Engineer: The target is a DUF3617 family protein from Sphingomonas, with this sequence: MLKTITSLAALGAAALLAAAPASAAPLSGWYGKFVWEEALGRIGGEGRDGVAIFVTHTLTLGPSAGSTGCRIDAEGYQTDRHWKCTATPEMGTVIIKLFKLRPTDPGRGVSGTRLFRITRGESGLVTRLESYDATSDTSPRSGRLFSRVG

The starting minibinder is: MPPLRTWRVSLRVTIDGKVIDIVKEIRRRSQDEASDWAIKYAEERIKVDWDDDVPIQIELLPEEQ

Predicted structure:
Amino acid sequence: MLKTITSLAALGAAALLAAAPASAAPLSGWYGKFVWEEALGRIGGEGRDGVAIFVTHTLTLGPSAGSTGCRIDAEGYQTDRHWKCTATPEMGTVIIKLFKLRPTDPGRGVSGTRLFRITRGESGLVTRLESYDATSDTSPRSGRLFSRVG
Amino acid sequence: MPPLRTWRVSLRVTIDGKVIDIVKEIRRRSQDEASDWAIKYAEERIKVDWDDDVPIQIELLPEEQ
């Protein structure tokens, strides 16, 4: 028994190089408040000087949005809806799914239904509505809808 | 086709004033698919309602060798 040579250094280096990045895309990079002000046109009072009417859609992502970290509020002309959602980041996109409707809110939905997604584009955020309905049938269903405000 | 990965899904449930942590490890090809499982679990097994505060965490575990 005459050999006492130990070669430990090479194994350690190879193990470090084989460690792959394994982290999920973090939702924290999407935390914030996103607003889409949906213009519904004007309603008349006397004459043509009526008032512009809107529904404001607010997506809140992060701990302040509740336990699932995702909340959608739609408020404005004849509209008052508050939904819990989930948000799943994948690459440069966040996918928003319905979680729960407030019991007093109008509407129906199945938990897990994809509502919309927001993608980081070259010129800013691009929204694509999926099952999420705009208030008006004439509102766009994709484009620069939700914009970050905070 | 993305490879299957192991995801740790953690749900914190309050039942009769007691906090219970539910931890599951599942194999799915994306975080989106793991999210689908977590939502379904919350609906079917826990029967989460609007007033329930059930935090859901999804963590990607290290790659299998």

Analyst: All the structures and binding effects we discuss are inferred by computation rather than measured.

Engineer: The first candidate makes the binder substitutions I20L and E33R. What happens?

Analyst: Neither I20, in strand 2, nor E33, in the helix, has a lasting target contact. Predicted affinity is higher, so this becomes the working design. L20 stays out of contact, while R33 sits near the target's R114, another positive charge. The binder shifts, bringing its P62 against target P21 and losing its D52 backbone hydrogen bond to target K84 and its L60 contact with target A24. These contacts don't explain the gain, and neither substitution can be credited alone.

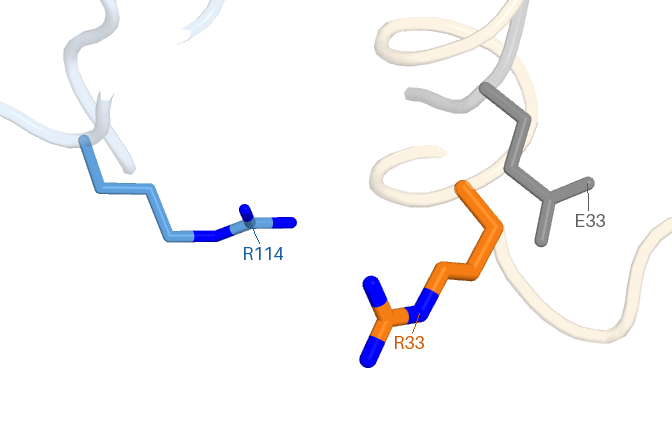
E33R is shown near target R114, with the old side chain gray, the new one orange and the target blue. These views use one predicted model apiece and draw its polar contacts as dashes; some don't hold up in repeat predictions, and the text doesn't count them.

Engineer: What about adding T6L and I39W?

Analyst: T6, in strand 1, has no regular partner, but I39, in the helix, nestles among the target's T86, K97, F99, S111 and G112. Predicted affinity is much lower, and the binder cannot be placed reliably. Tryptophan may be too bulky for the space isoleucine fills, though T6L could also contribute.

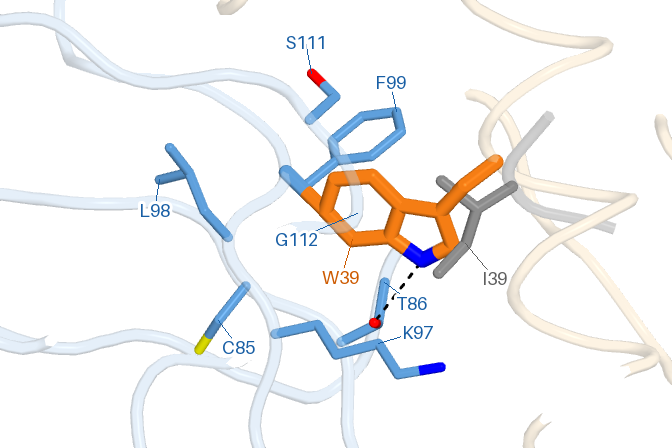
I39W is shown with target residues including T86, K97, F99, S111 and G112.

Engineer: How does D49E fare?

Analyst: D49, in a binder loop, only grazes the target's K100. This candidate has much lower predicted affinity and no dependable bound arrangement. Glutamate keeps the charge and adds just a methylene group, so that faint contact offers little explanation.

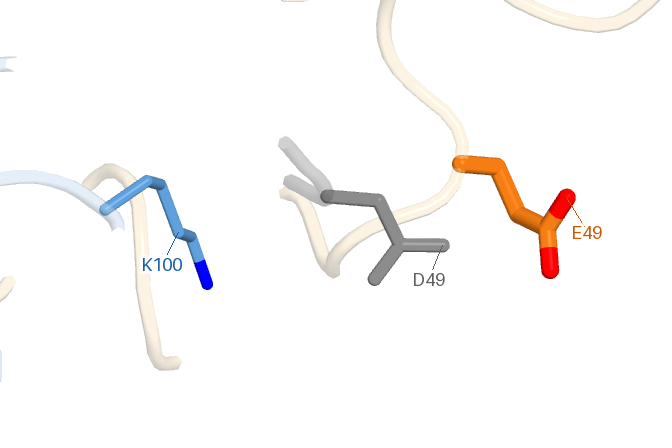
D49E is overlaid on the earlier design's pose, beside target K100.

Engineer: And D36Y?

Analyst: From the helix, D36 forms salt bridges with the target's K97 and R114. With tyrosine, predicted affinity is far lower, and the binder's position is uncertain. A large neutral ring cannot form those salt bridges, so this positive patch probably favors an acid.

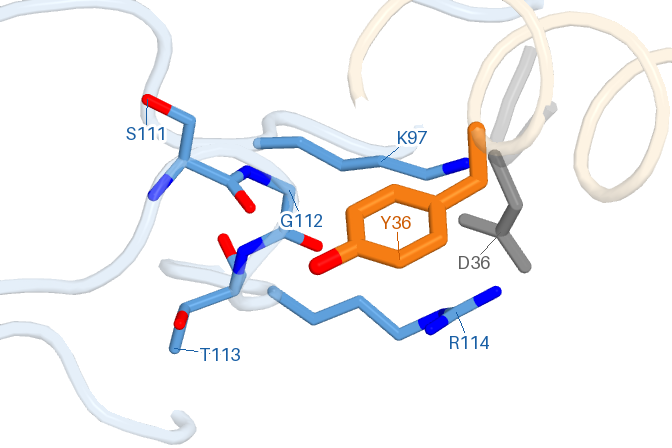
D36Y is overlaid on the earlier design's pose, with target K97 and S111 through R114.

Engineer: What does Q31H do?

Analyst: Q31, early in the helix, rests against the target's A24 and T88, hydrogen-bonds to the backbone of A25 and has a backbone hydrogen bond to E90. Predicted affinity comes out much lower, with no trustworthy placement. Histidine's rigid ring may be unable to match glutamine's flexible reach and bonding geometry.

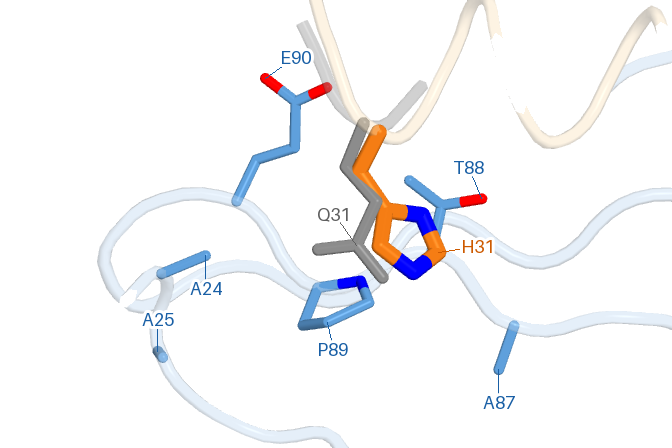
Q31H appears with target A24, A25 and A87 through E90.

Engineer: Suppose we make E64Q.

Analyst: E64 lies in the binder's tail, without a persistent target contact. Predicted affinity is essentially unchanged, and the working design keeps glutamate. Q64 finds no partner either, which suggests this charge matters little. Elsewhere, binder L60 meets target S23, and binder P62 leaves target P21.

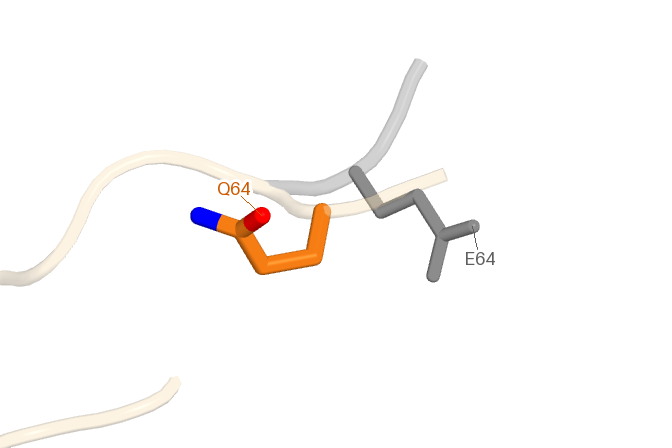
E64Q is shown with the old binder overlaid on the new pose and no target residue near enough to draw.

Engineer: What comes of S30D?

Analyst: S30, in the loop before the helix, hydrogen-bonds to the target's E90. The substitution lowers predicted affinity. Aspartate puts a negative charge beside that glutamate, probably trading a hydrogen bond for repulsion.

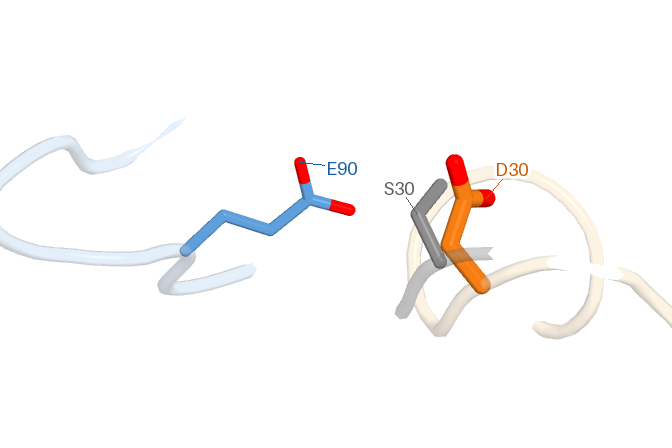
S30D is shown beside target E90.

Engineer: How about P55K?

Analyst: P55, in strand 3, lies against the target's S67. Predicted affinity is much higher, and P55K joins I20L and E33R in the working design. Lysine itself only brushes S67, but the binder's neighboring V54 now packs against target T68 and forms a backbone-to-backbone hydrogen bond with it. Binder Q31 loses its bond to target A25. Proline restricts the backbone, so its removal may let the strand settle against this target loop.

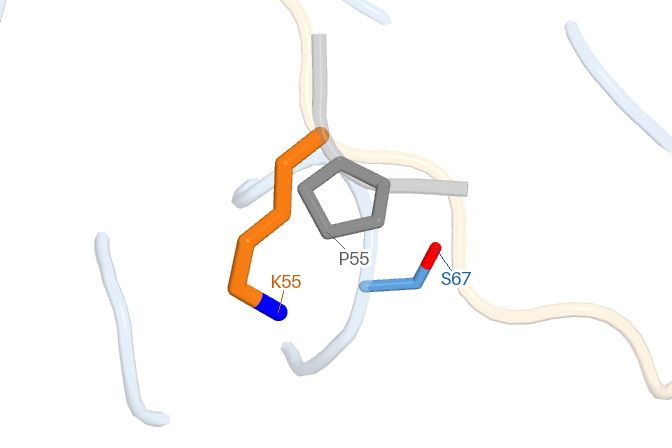
P55K is shown beside target S67.

Engineer: What if D36I and V48E come together?

Analyst: D36 pairs with the target's K97 and R114, while V48, in the loop after the helix, touches target F99 and has a backbone hydrogen bond to K100. The pair gives far lower predicted affinity and no reliable complex. Removing the acid at 36 and placing a charge beside an aromatic ring could both hurt, but their effects aren't separated here.

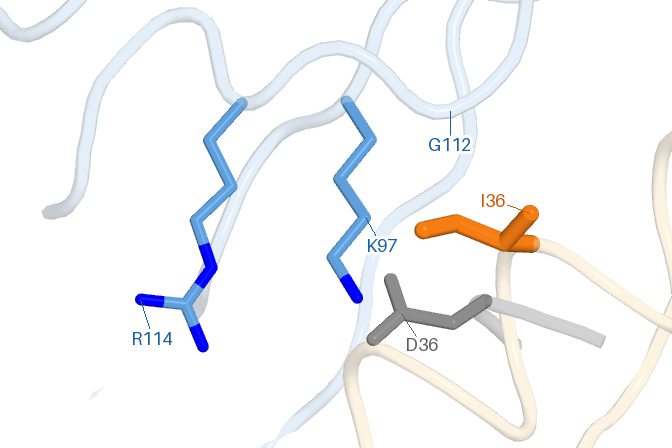
D36I appears with target K97, G112 and R114.

Engineer: And V48N alone?

Analyst: It replaces the same valine, beside target F99 and K100. Predicted affinity is much lower. The binder shifts, leaving N48 just within reach of target R102. Binder E43 loses its salt bridge to K100 and hydrogen bond to S111, and binder W50 leaves target W83, while new contacts form with target L101 and R102. Valine's nonpolar contact with F99 probably helps position the loop, which would also fit the result with V48E.

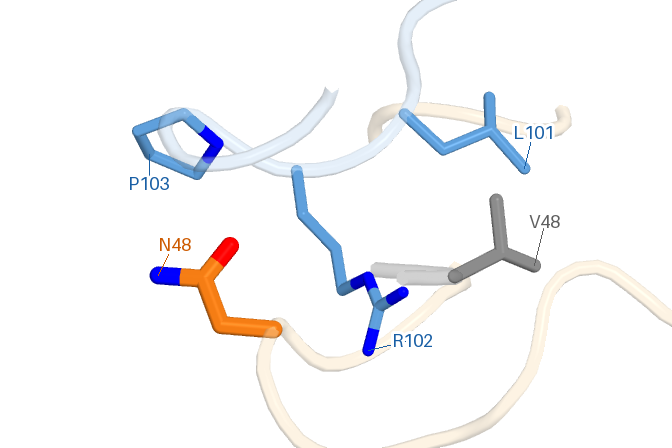
V48N is shown with target L101, R102 and P103, the old binder overlaid on the new pose.

Engineer: What is the effect of D32E?

Analyst: D32, in the helix, touches target I95, forms salt bridges with K97 and R114, and has a backbone hydrogen bond to K97. Predicted affinity is lower. E32 keeps the salt bridges and gains a backbone bond to target E90, but its charge also lies near that acid. Binder S35 loses its hydrogen bonds to T88 and K97, and binder D36 its bridge to R114. The extra length seems to disturb the surrounding polar network.

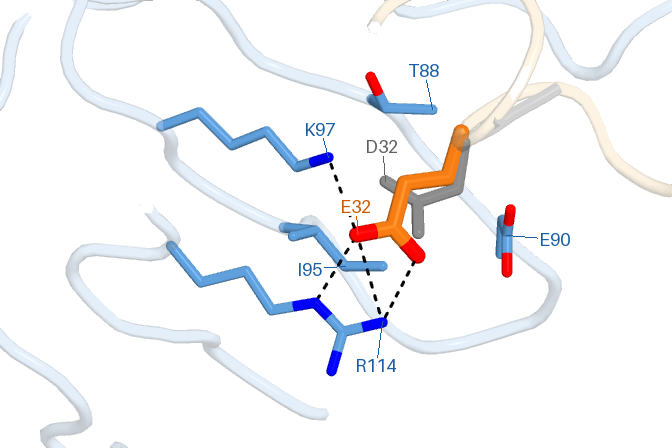
D32E is shown with target T88, E90, I95, K97 and R114, the old binder overlaid on the new pose.

Engineer: How do W50E and K55Q do together?

Analyst: W50, in a binder loop, lies against the target's W83, K84 and K100 through P103, with a backbone hydrogen bond to K84. K55 merely skims target S67. Predicted affinity ends up far lower, and no placement is convincing. Losing tryptophan's broad surface is the likelier cause, although this candidate doesn't isolate it.

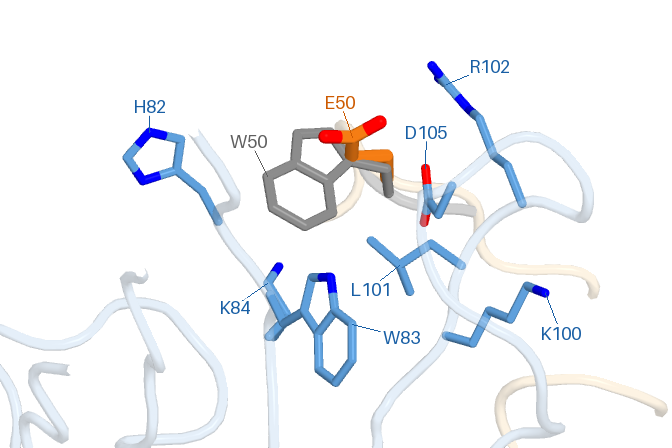
W50E appears with target residues including W83, K84, K100, L101 and R102.

Engineer: What about V54A?

Analyst: V54, in strand 3, packs against target T68 and F99 and makes backbone hydrogen bonds with S67 and T68. Alanine gives much lower predicted affinity and leaves the bound arrangement unresolved. It has the same backbone groups, so valine's branched side chain probably matters, both for packing and for favoring a strand shape.

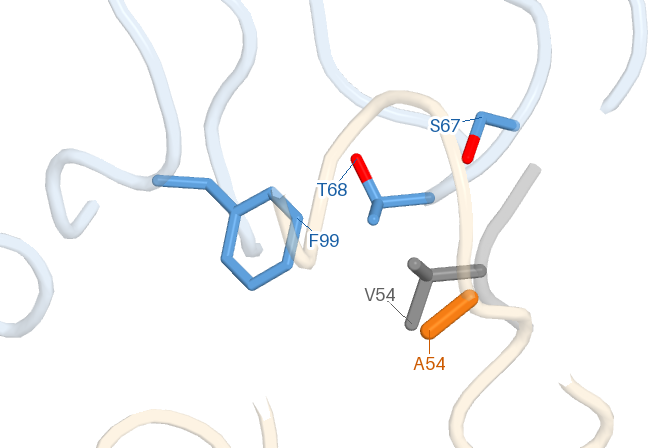
V54A is overlaid on the earlier design's pose, with target S67, T68 and F99.

Engineer: What happens with E43K?

Analyst: E43, in the helix, forms a salt bridge with target K100, and both touches and hydrogen-bonds to S111. Reversing the charge makes predicted affinity much lower. K43 has only glancing contact with target V110 and S111, and binder V54 stops packing against T68. Losing the attraction to K100 is a likely reason.

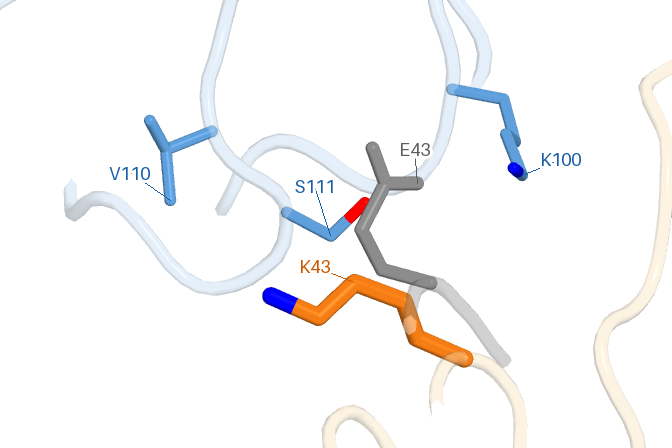
E43K is shown with target K100, V110 and S111.

Engineer: And A42S?

Analyst: A42, in the helix, sits against target F99. Predicted affinity stays about the same, and the working design retains alanine. Serine keeps that contact, presumably because it is nearly as small.

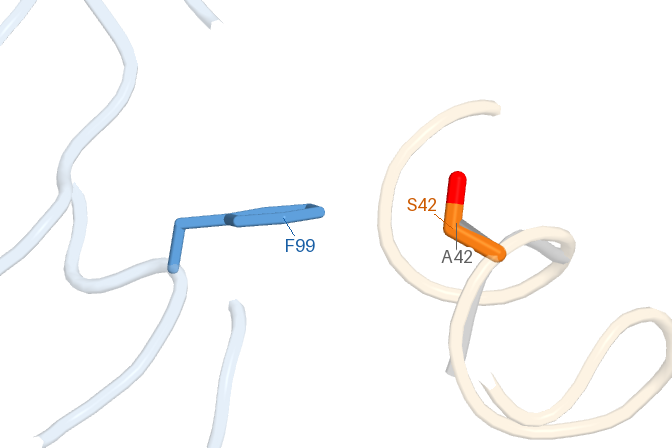
A42S is shown beside target F99.

Engineer: How does a candidate with S35H and W50Y compare?

Analyst: S35, in the helix, hydrogen-bonds to target T88 and K97, while W50 spans target W83, K84 and K100 through P103. Here predicted affinity is lower. H35 touches target T86 without serine's hydrogen bonds. Y50 keeps most of tryptophan's contacts but misses W83 and P103. Packing is also lost between binder I39, A42 and V54 and target T86, F99 and T68, respectively, despite some new contacts elsewhere. The larger residue at 35, the smaller ring at 50, or both may be responsible.

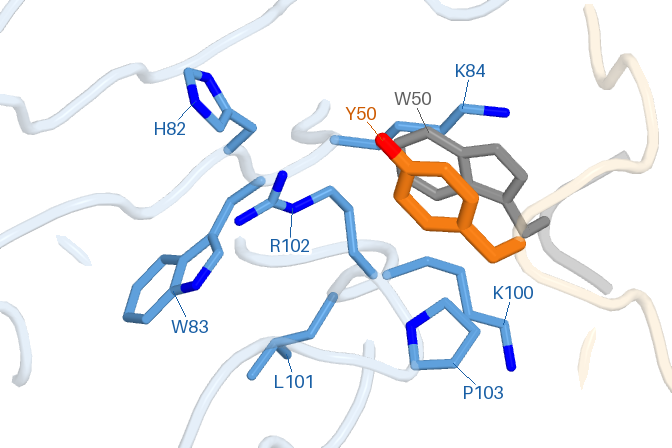
W50Y appears with target H82 through K84 and K100 through P103.

Engineer: What about W50E with D53Q?

Analyst: W50 covers that same broad patch, and D53, in strand 3, touches and hydrogen-bonds to target S67. Predicted affinity is much lower, with no credible placement. Both candidates containing W50E behave this way, which points toward the loss of tryptophan, though each carries another substitution.

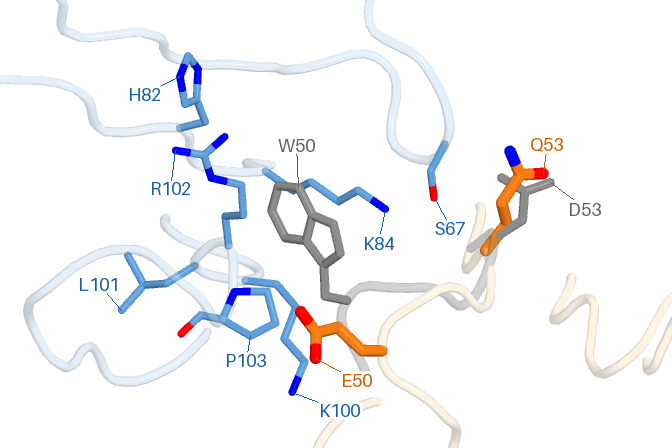
W50E and D53Q are overlaid on the earlier design's pose, with target S67, H82, K84 and K100 through P103.

Engineer: Which design is best overall?

Analyst: The one carrying I20L, E33R and P55K. Its predicted affinity is much higher than the starting design's, and its interface is modelled with confidence. Its sequence is: MPPLRTWRVSLRVTIDGKVLDIVKEIRRRSQDRASDWAIKYAEERIKVDWDDDVKIQIELLPEEQ

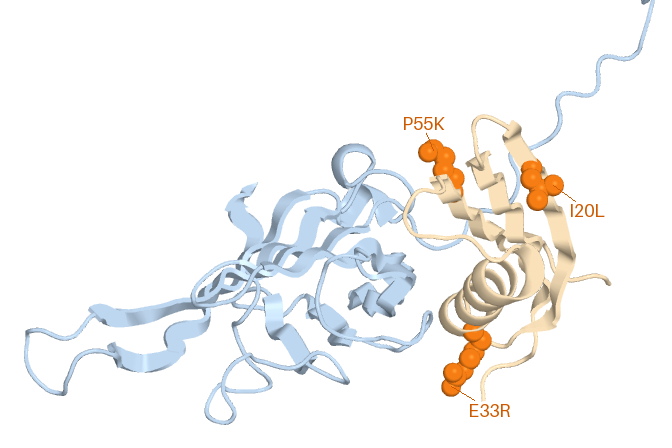
The whole final complex shows the target in pale blue, the binder in pale orange and the side chains that differ from the start as orange spheres.

Engineer: So what does this target want from a binder?

Analyst: The predictions favor a helix that presents acids to the target's positive residues: aspartates at binder positions 32 and 36 for K97 and R114, and glutamate at 43 for K100. Nearby, they favor glutamine at 31 and neutral hydrogen-bonding serines at 30 and probably 35.

Around the target's F99, they favor compact nonpolar side chains, namely binder I39, V48 and V54, with a small alanine or serine at 42. Tryptophan at 50 appears to suit the broad patch between target W83 and P103. At 55 they prefer lysine to proline, possibly because the backbone can then meet target T68.

They argue against an acid at 30, a longer acid at 32, a positive charge at 43, a polar residue at 48 or a smaller one at 54. Losing the acid at 36 also looks costly, as do, less certainly, extra bulk at 39 and loss of the ring at 50. They also favor keeping aspartate at 49, where even a conservative substitution greatly lowers predicted affinity for reasons the contacts don't reveal.